Student: A phenylalanine sits in the loop between a helix and a strand of the target, a transcriptional repressor from Spirochaetaceae. How does this minibinder meet the surface around it?

Target sequence: MTKKRQLVSDVLARKGTPLNAQQVYEEVEGSLDRATVYRTLKYLEELKHISSFIFDCNERGIERYYCTMDKGHQHYMHCHCCHHFFPVKKCPLGNELEVLEEETGFKVEQHSITLKGICRDCR

Starting binder: PNPHTKIRIMLDINVIVVDPEGNVTRTPVETPFENFRETVKEVLKGMKGKLSLEPTMYEVEEPVNQ

This is the structural model for those sequences.
């Protein structure tokens, strides 16, 4: 992996939480420009090194968030009070995707599940 | 726990299909979790291609026996 790809990948691994492209840029500004960050995120996702999902955060609007694949697929809960993402250990859909594939004939190529809630600290 | 309410699980789902010609369709739907498969099946009716799902799951409290 190139130096610039490693920098972006390391940000996502270190932060341990989904970040939008602006947040990634803020972690590496001084080393990479915005265009390079955007291209690098796209490249890493195409290679399946990271994944992304779209989330409507009322405060920030609809944005794409990126997260590491180091621990495989991760699911997150978004706190609508502090707007942070928190990891969730179990897939919230259980086996529903497998049954859906059987019933429709579609293969689910990607899925990203986000829970909405309130974290322990904001309750 | 509150014995006068129950938890209902809701989904806001982006159903994304890329057809064999490369056209992208994004269909947002909202459904109770128990209707997940039926709702997505209805969206996919008559479609072909590669499927991606982006569900957002949340809880609501409902009065018991309603």
């Amino acid at each position: 992996m190139t130096k610039k790809r490693q920098l972006v990948s390391d940000v996502l691994a270190r932060k341990g939480t989904p970040l939008n492209a602006q947040q990634v840029y803020e972690e590496v500004e001084g080393s990479l420009d915005r265009a390079t960050v955007y291209r690098t995120l796209k490249y890493l996702e195409e290679l399946k090194h990271i994944s992304s999902f779209i989330f409507d955060c009322n405060e920030r609007g609809i944005e794409r968030y990126y997260c590491t694949m180091d621990k495989g697929h991760q699911h997150y809960m978004h706190c609508h009070c502090c707007h942070h993402f928190f990891p969730v250990k179990k897939c919230p859909l259980g086996n529903e995707l497998e049954v859906l594939e059987e019933e429709t004939g579609f293969k689910v190529e990607q899925h990203s599940i986000t829970l909405k809630g309130i974290c322990r600290d904001c309750r | 726990p509150n014995p006068h309410t129950k938890i209902r699980i809701m989904l806001d789902i982006n159903v994304i299909v890329v057809d064999p010609e490369g056209n992208v369709t994004r269909t947002p739907v909202e459904t109770p979790f128990e209707n997940f498969r039926e709702t997505v099946k209805e969206v996919l009716k008559g479609m072909k291609g590669k499927l991606s799902l982006e569900p957002t799951m949340y809880e609501v409290e409902e009065p018991v026996n309603q």

Tutor: That is the target's Phe106. The binder's first helix lies against the target helix carrying Leu100 and Glu103, while its third strand pairs with the target's backbone from Glu109 to Lys116. All structures and binding effects here are model predictions, not experimental findings.

Student: I'll call the best design so far the parent, and every substitution is in the binder. Take G49D with P55F. Loop residue Gly49 grazes the target's Phe106, while Pro55 rests on its Ile113 and makes a backbone hydrogen bond with Thr114. What is the expected effect?

Tutor: They are expected to diminish binding. The variant has no reliable pose, so neither substitution can be singled out.

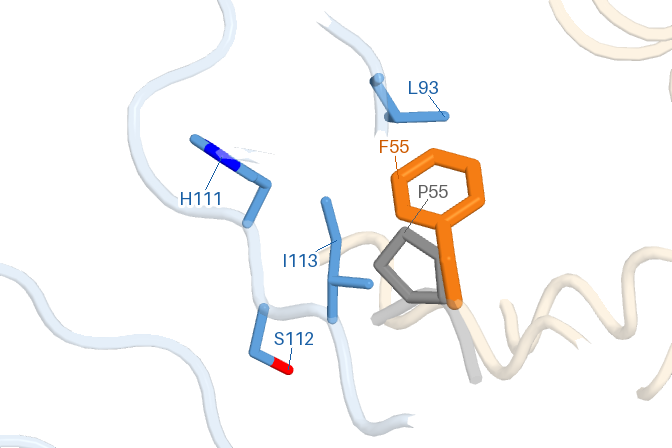
P55F near the target's Leu93, Ser112 and Ile113, with the old side chain gray, the new one orange and target residues blue. Only one of the repeated predictions is pictured each time, with dashes for its possible hydrogen bonds; the description keeps to bonds found in a majority of the models.

Student: Helix residue Leu44 lies against the target's Thr104 and Phe106, and strand residue Glu54 brushes its Phe53, Ile54, Arg64 and Ser112. Is L44Y with E54P deleterious?

Tutor: Yes, it is predicted to be, and the binder's placement is uncertain. Tyrosine may fit poorly beside Phe106, or proline may distort the strand.

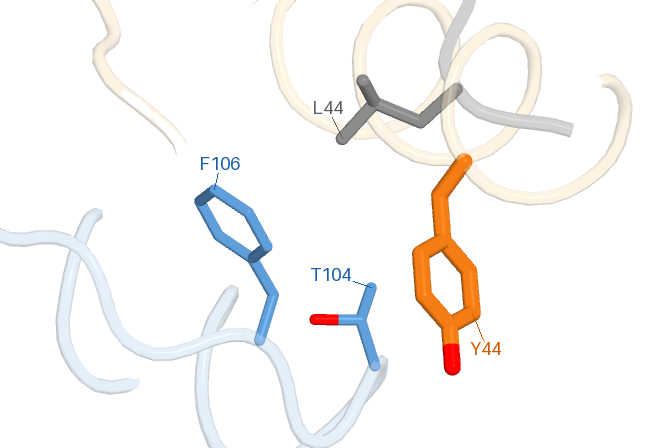
L44Y beside the target's Thr104 and Phe106.

Student: Phe36, in the binder's helix, nestles among the target's Leu93, Glu96, Leu97 and Leu100. How would F36Y change the interaction?

Tutor: It is predicted to weaken it, leaving no dependable pose. The only addition is a hydroxyl, which probably lacks room or a hydrogen-bond partner among those leucines.

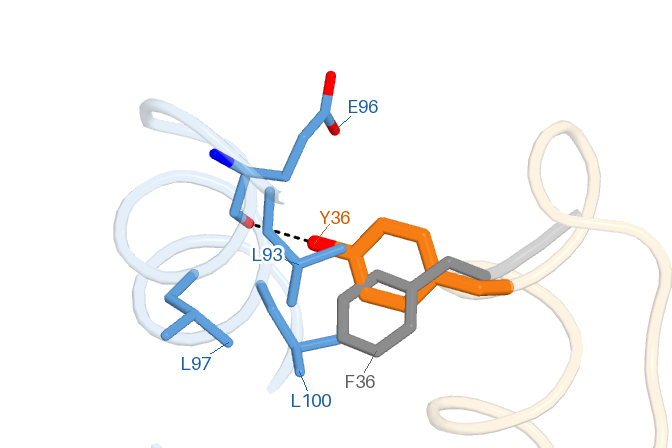
F36Y among the target's Leu93, Glu96, Leu97 and Leu100.

Student: The binder's Ser52, in the strand, touches the target's Gln110. Evaluate S52G: better, worse or equivalent?

Tutor: A worse predicted binder, with no convincing arrangement. Glycine removes the side chain and adds flexibility, which may loosen the pairing strand.

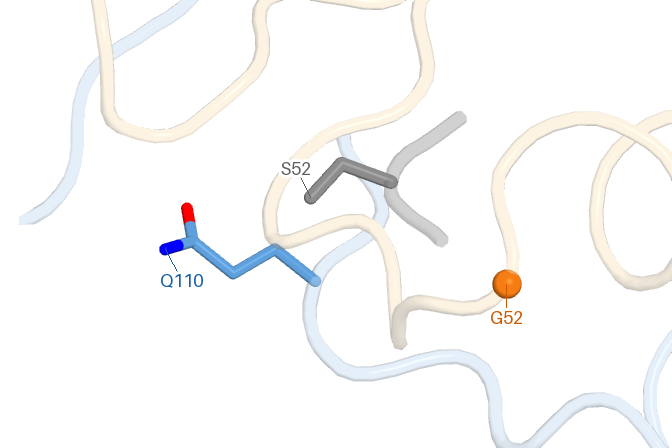
S52G, overlaid on the parent's pose, near the target's Gln110.

Student: Helix residue Arg37 forms salt bridges with the target's Glu96 and Glu103 and leans on Val99 and Leu100. Strand residue Leu53 makes backbone bonds with the target's Gln110 and Ser112. True or false: R37Y with L53E would boost affinity.

Tutor: False; predicted affinity goes down, and the pose is unresolved. Tyrosine cannot form salt bridges, and glutamate brings negative charge toward an already acidic site. Either could be responsible.

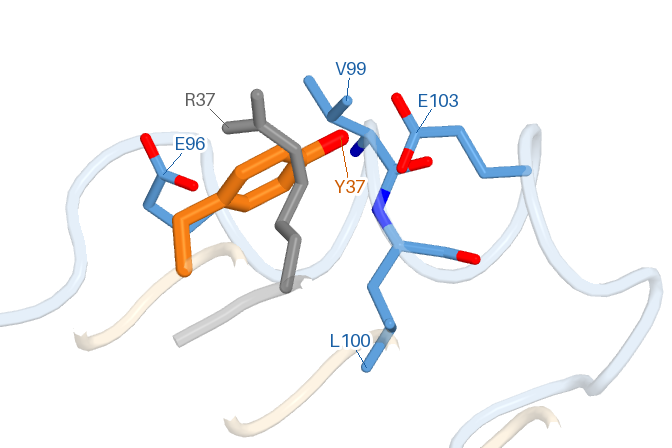
R37Y, overlaid on the parent's pose, by the target's Glu96, Val99, Leu100 and Glu103.

Student: Glu54 has only those glancing contacts, and Tyr58, farther along the strand, rests on the target's Lys116. What should I expect from E54F with Y58D?

Tutor: Diminished predicted binding, without a trustworthy pose. Aspartate might seem to suit a lysine, but it gives up the ring's packing surface and favors strands less. Its effect cannot be separated from the phenylalanine's.

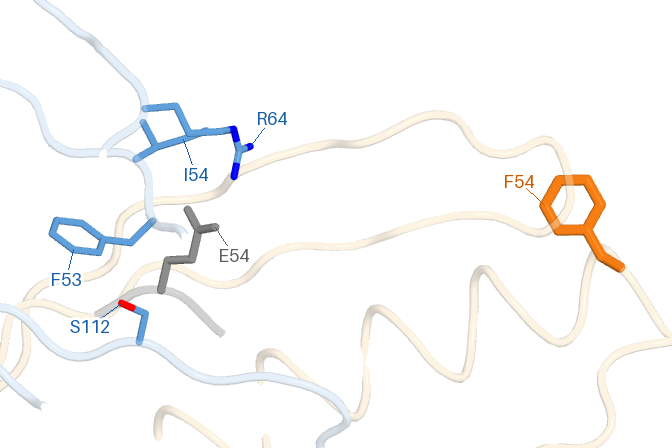
E54F, overlaid on the parent's pose, near the target's Phe53, Ile54, Arg64 and Ser112.

Student: Early in the strand, Lys50 touches the target's Glu109. Leu51 bonds to that residue's backbone and sits against the target's Phe106 and Val108. Is K50G with L51K deleterious?

Tutor: Yes, the prediction is unfavorable, and no clear complex emerges. Plausibly glycine slackens the strand, or lysine's charge is unwelcome on a hydrophobic patch.

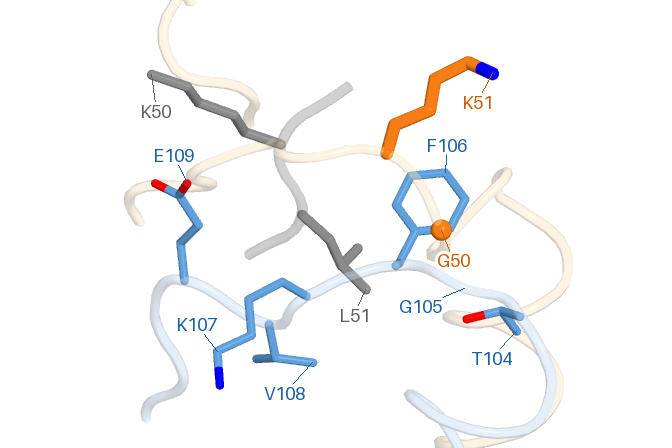
L51K and K50G, overlaid on the parent's pose, along the target's Phe106, Val108 and Glu109.

Student: How would L51Y alone change the interaction at that same patch?

Tutor: It is expected to weaken it, and the model cannot place the binder firmly. The space by the target's Phe106 and Val108 may suit a compact, nonpolar side chain better than a rigid ring with a polar tip.

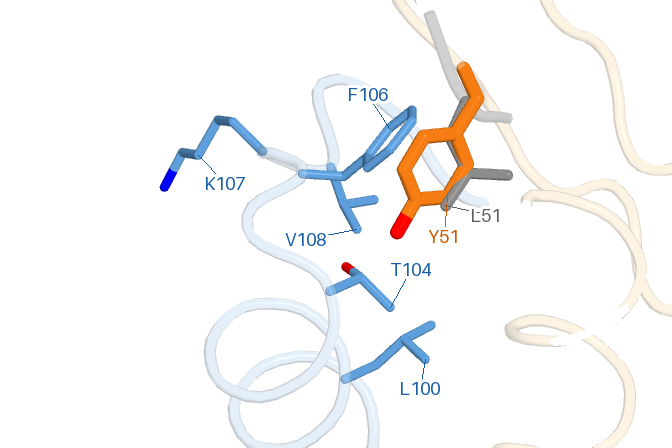
L51Y near the target's Leu100, Phe106 and Val108.

Student: The binder's Met47 and Gly49, both in a loop, only skim the target's Phe106. Evaluate M47K with G49Y.

Tutor: A worse predicted binder, with an uncertain pose. Such faint contacts don't explain it. Both variants that replace Gly49 fare worse, so the loop may need glycine's backbone freedom, though neither tests this alone.

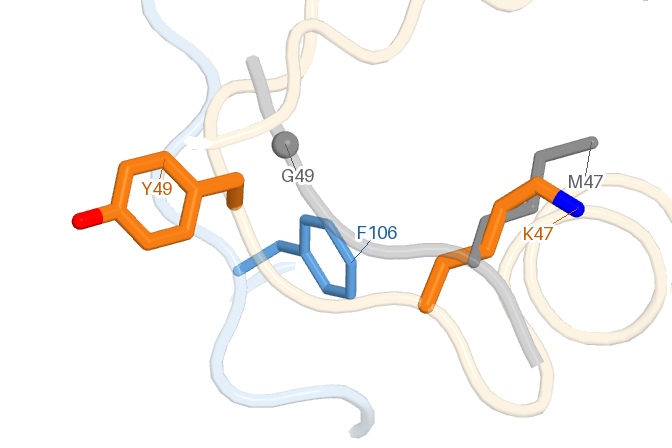
M47K and G49Y beside the target's Phe106.

Student: Helix residue Lys41 lies against the target's Glu103 and Thr104, forming a salt bridge with the glutamate. True or false: K41L would raise affinity.

Tutor: False; computed affinity falls, and no pose is well supported. Leucine can pack but cannot pair with a carboxylate, which suggests the charge matters.

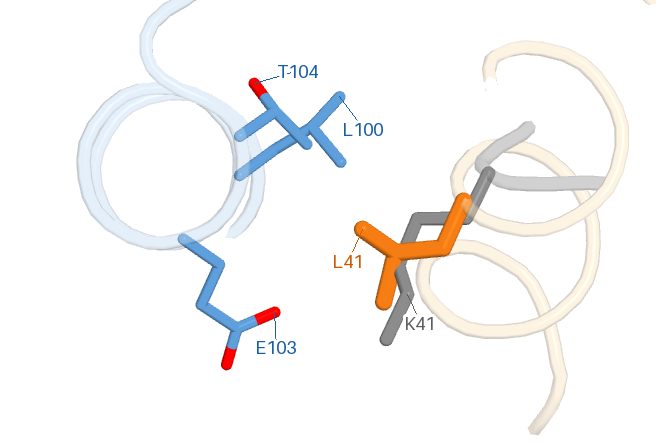
K41L near the target's Leu100, Glu103 and Thr104.

Student: Leu53's bonds to the target's Gln110 and Ser112 use only backbone atoms. What is the expected effect of L53K?

Tutor: It is expected to diminish binding, with the placement left in doubt. Lysine could make the same backbone bonds, so the side chain probably counts too. With the target's Leu97, Leu100 and Val108 nearby, either charge may be costly, consistent with the earlier glutamate variant.

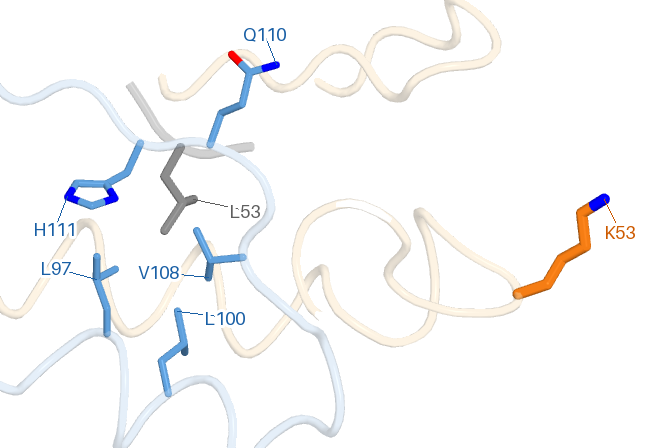
L53K, overlaid on the parent's pose, near the target's Leu97, Leu100, Val108 and Gln110.

Student: Leu44 contacts the target's Thr104 and Phe106. Strand residue Met57 covers its Pro92 and Leu115 and makes backbone bonds with Thr114 and Lys116. Is L44F with M57S deleterious?

Tutor: Yes, by prediction, and there is no reliable complex to inspect. Serine is probably too small to cover what methionine covers, and phenylalanine may crowd its neighbors.

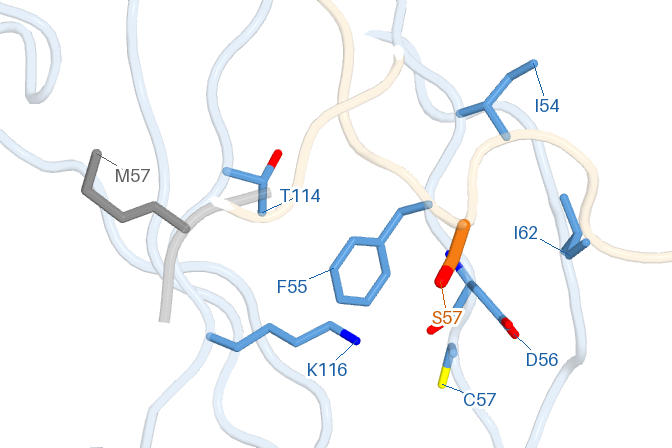
M57S, overlaid on the parent's pose, near the target's Phe55, Thr114 and Lys116.

Student: How would L44H with S52Y change things, given Leu44's place by the target's Phe106 and the serine's by its Gln110?

Tutor: They are predicted to weaken binding, and the pose stays unsettled. Every ring tried at position 44 appears in a poorer variant, hinting that leucine's shape fits better, but each comes with another substitution.

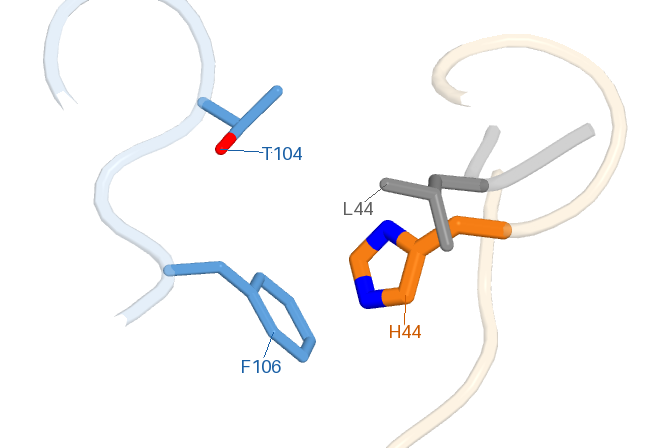
L44H beside the target's Thr104 and Phe106.

Student: Evaluate M57D alone, where methionine covers the target's Pro92 and Leu115.

Tutor: A worse predicted binder, lacking a credible pose. A short, charged side chain probably cannot shield that nonpolar surface, an explanation that also fits the serine variant.

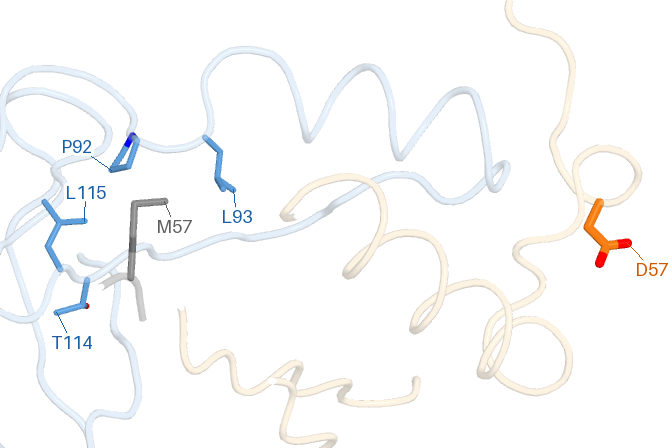
M57D, overlaid on the parent's pose, near the target's Pro92, Leu93 and Leu115.

Student: The binder's Met47 grazes the target's Phe106, and the binder's Ser52 touches its Gln110. True or false: M47K with S52K would boost affinity.

Tutor: True, predicted affinity goes up, and this variant becomes the parent. Lys47 still just brushes Phe106 and Lys52 still lies on Gln110, so the contacts don't explain the gain. Added positive charge may suit this acidic site, but M47K also appears in a poorer variant, and neither lysine is tested alone.

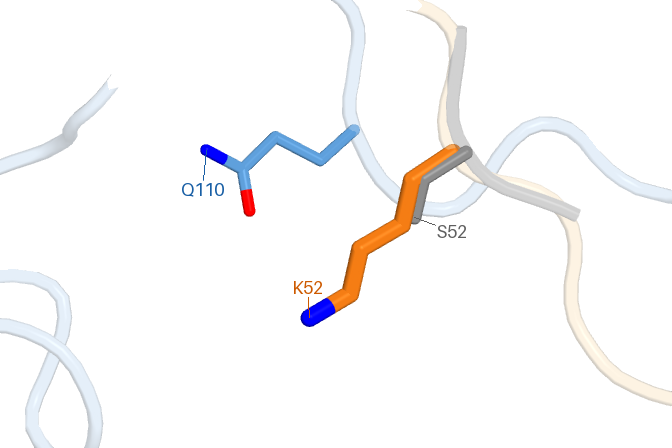
S52K beside the target's Gln110.

Student: Val64, in the binder's tail, has no persistent contact with the target. What is the expected effect of V64A on the new parent?

Tutor: It is expected to have essentially no effect, so the parent stays. Alanine makes no lasting contact either. Elsewhere, the binder's Glu38 is no longer close to the like-charged Glu103 of the target, without evident benefit.

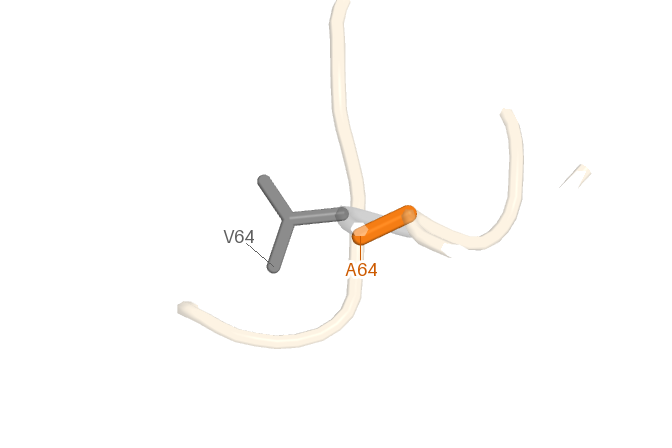
V64A, with no target residue close enough to be drawn.

Student: Arg37 bridges the target's Glu96 and Glu103, and Leu44 sits on its Thr104 and Phe106. Is R37K with L44E deleterious?

Tutor: Yes, predicted binding is far worse, with no secure pose. Lysine keeps the charge but may span two glutamates less well than arginine's broad tip, while glutamate puts a charge against an aromatic ring. Their shares of the loss are unknown.

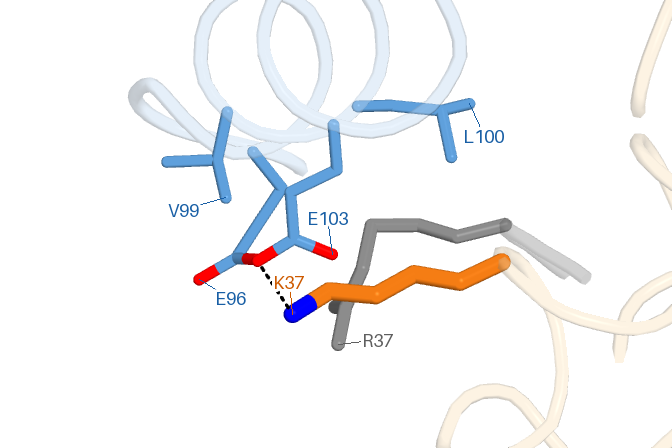
R37K by the target's Glu96, Val99, Leu100 and Glu103.

Student: Pro55 rests on the target's Ile113 and bonds to the backbone of Thr114. How would P55I change the interaction?

Tutor: It is predicted to strengthen it greatly, and the substitution is kept. Ile55 retains both contacts and adds a backbone hydrogen bond with the target's Ser112. Proline lacks an amide hydrogen, so replacing it likely fills a gap in the strand pairing. Phenylalanine has that hydrogen too, but its bulk or the accompanying G49D may have outweighed it. Isoleucine's branched side chain also favors strands.

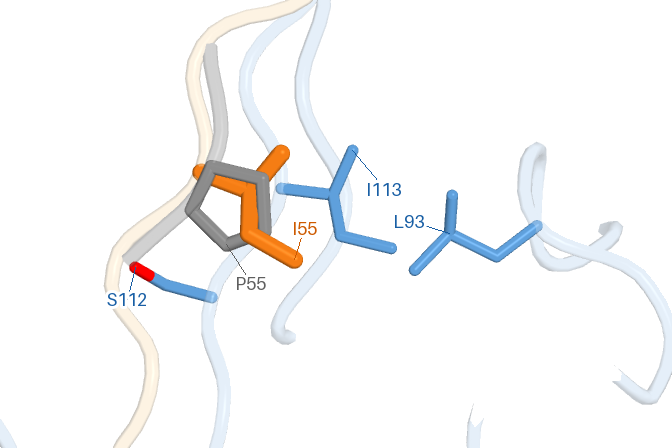
P55I near the target's Leu93, Ser112 and Ile113.

Student: Which design is best overall?

Tutor: The one carrying M47K, S52K and P55I. It is predicted to bind far better than the start, with a confidently modelled interface.

Final binder: PNPHTKIRIMLDINVIVVDPEGNVTRTPVETPFENFRETVKEVLKGKKGKLKLEITMYEVEEPVNQ

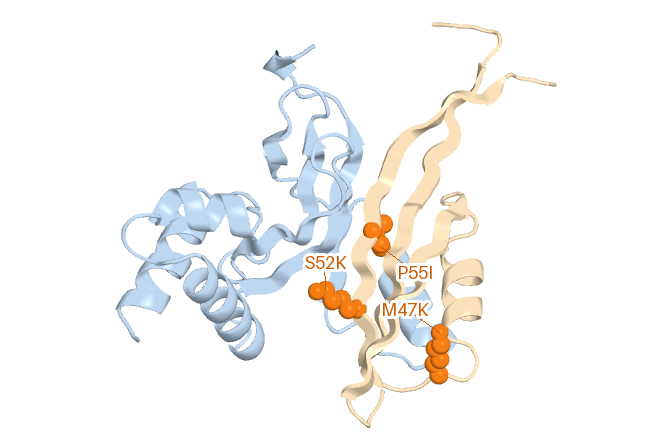
The final complex, with the target pale blue, the binder pale orange and side chains that differ from the start as orange spheres.

Student: So what does this target want from a binder?

Tutor: The predictions favor a continuously paired strand beside a closely fitting helix. The binder's Leu51, Leu53, Ile55 and Met57 bond to the target's backbone from Glu109 to Lys116, and their nonpolar side chains cover its Phe106, Val108, Ile113, Pro92 and Leu115. In the binder's helix, Phe36, Val40 and Leu44 continue the packing from the target's Leu93 through Leu100 to Phe106, with Phe33 assisting from a loop.

Positive side chains suit the acidic rim. The binder's Arg37 pairs with the target's Glu96 and Glu103, and Lys41 with Glu103. In the final model, the binder's Lys52 also reaches the target's Glu45, despite lying near its Arg64.

The predictions argue against proline at binder position 55, glycine at 52, tyrosine at 36 or 51, charge at 53 or 57, and losing the charge at 41. Replacing Leu44 or Gly49 also looks risky, though that evidence comes only from paired substitutions.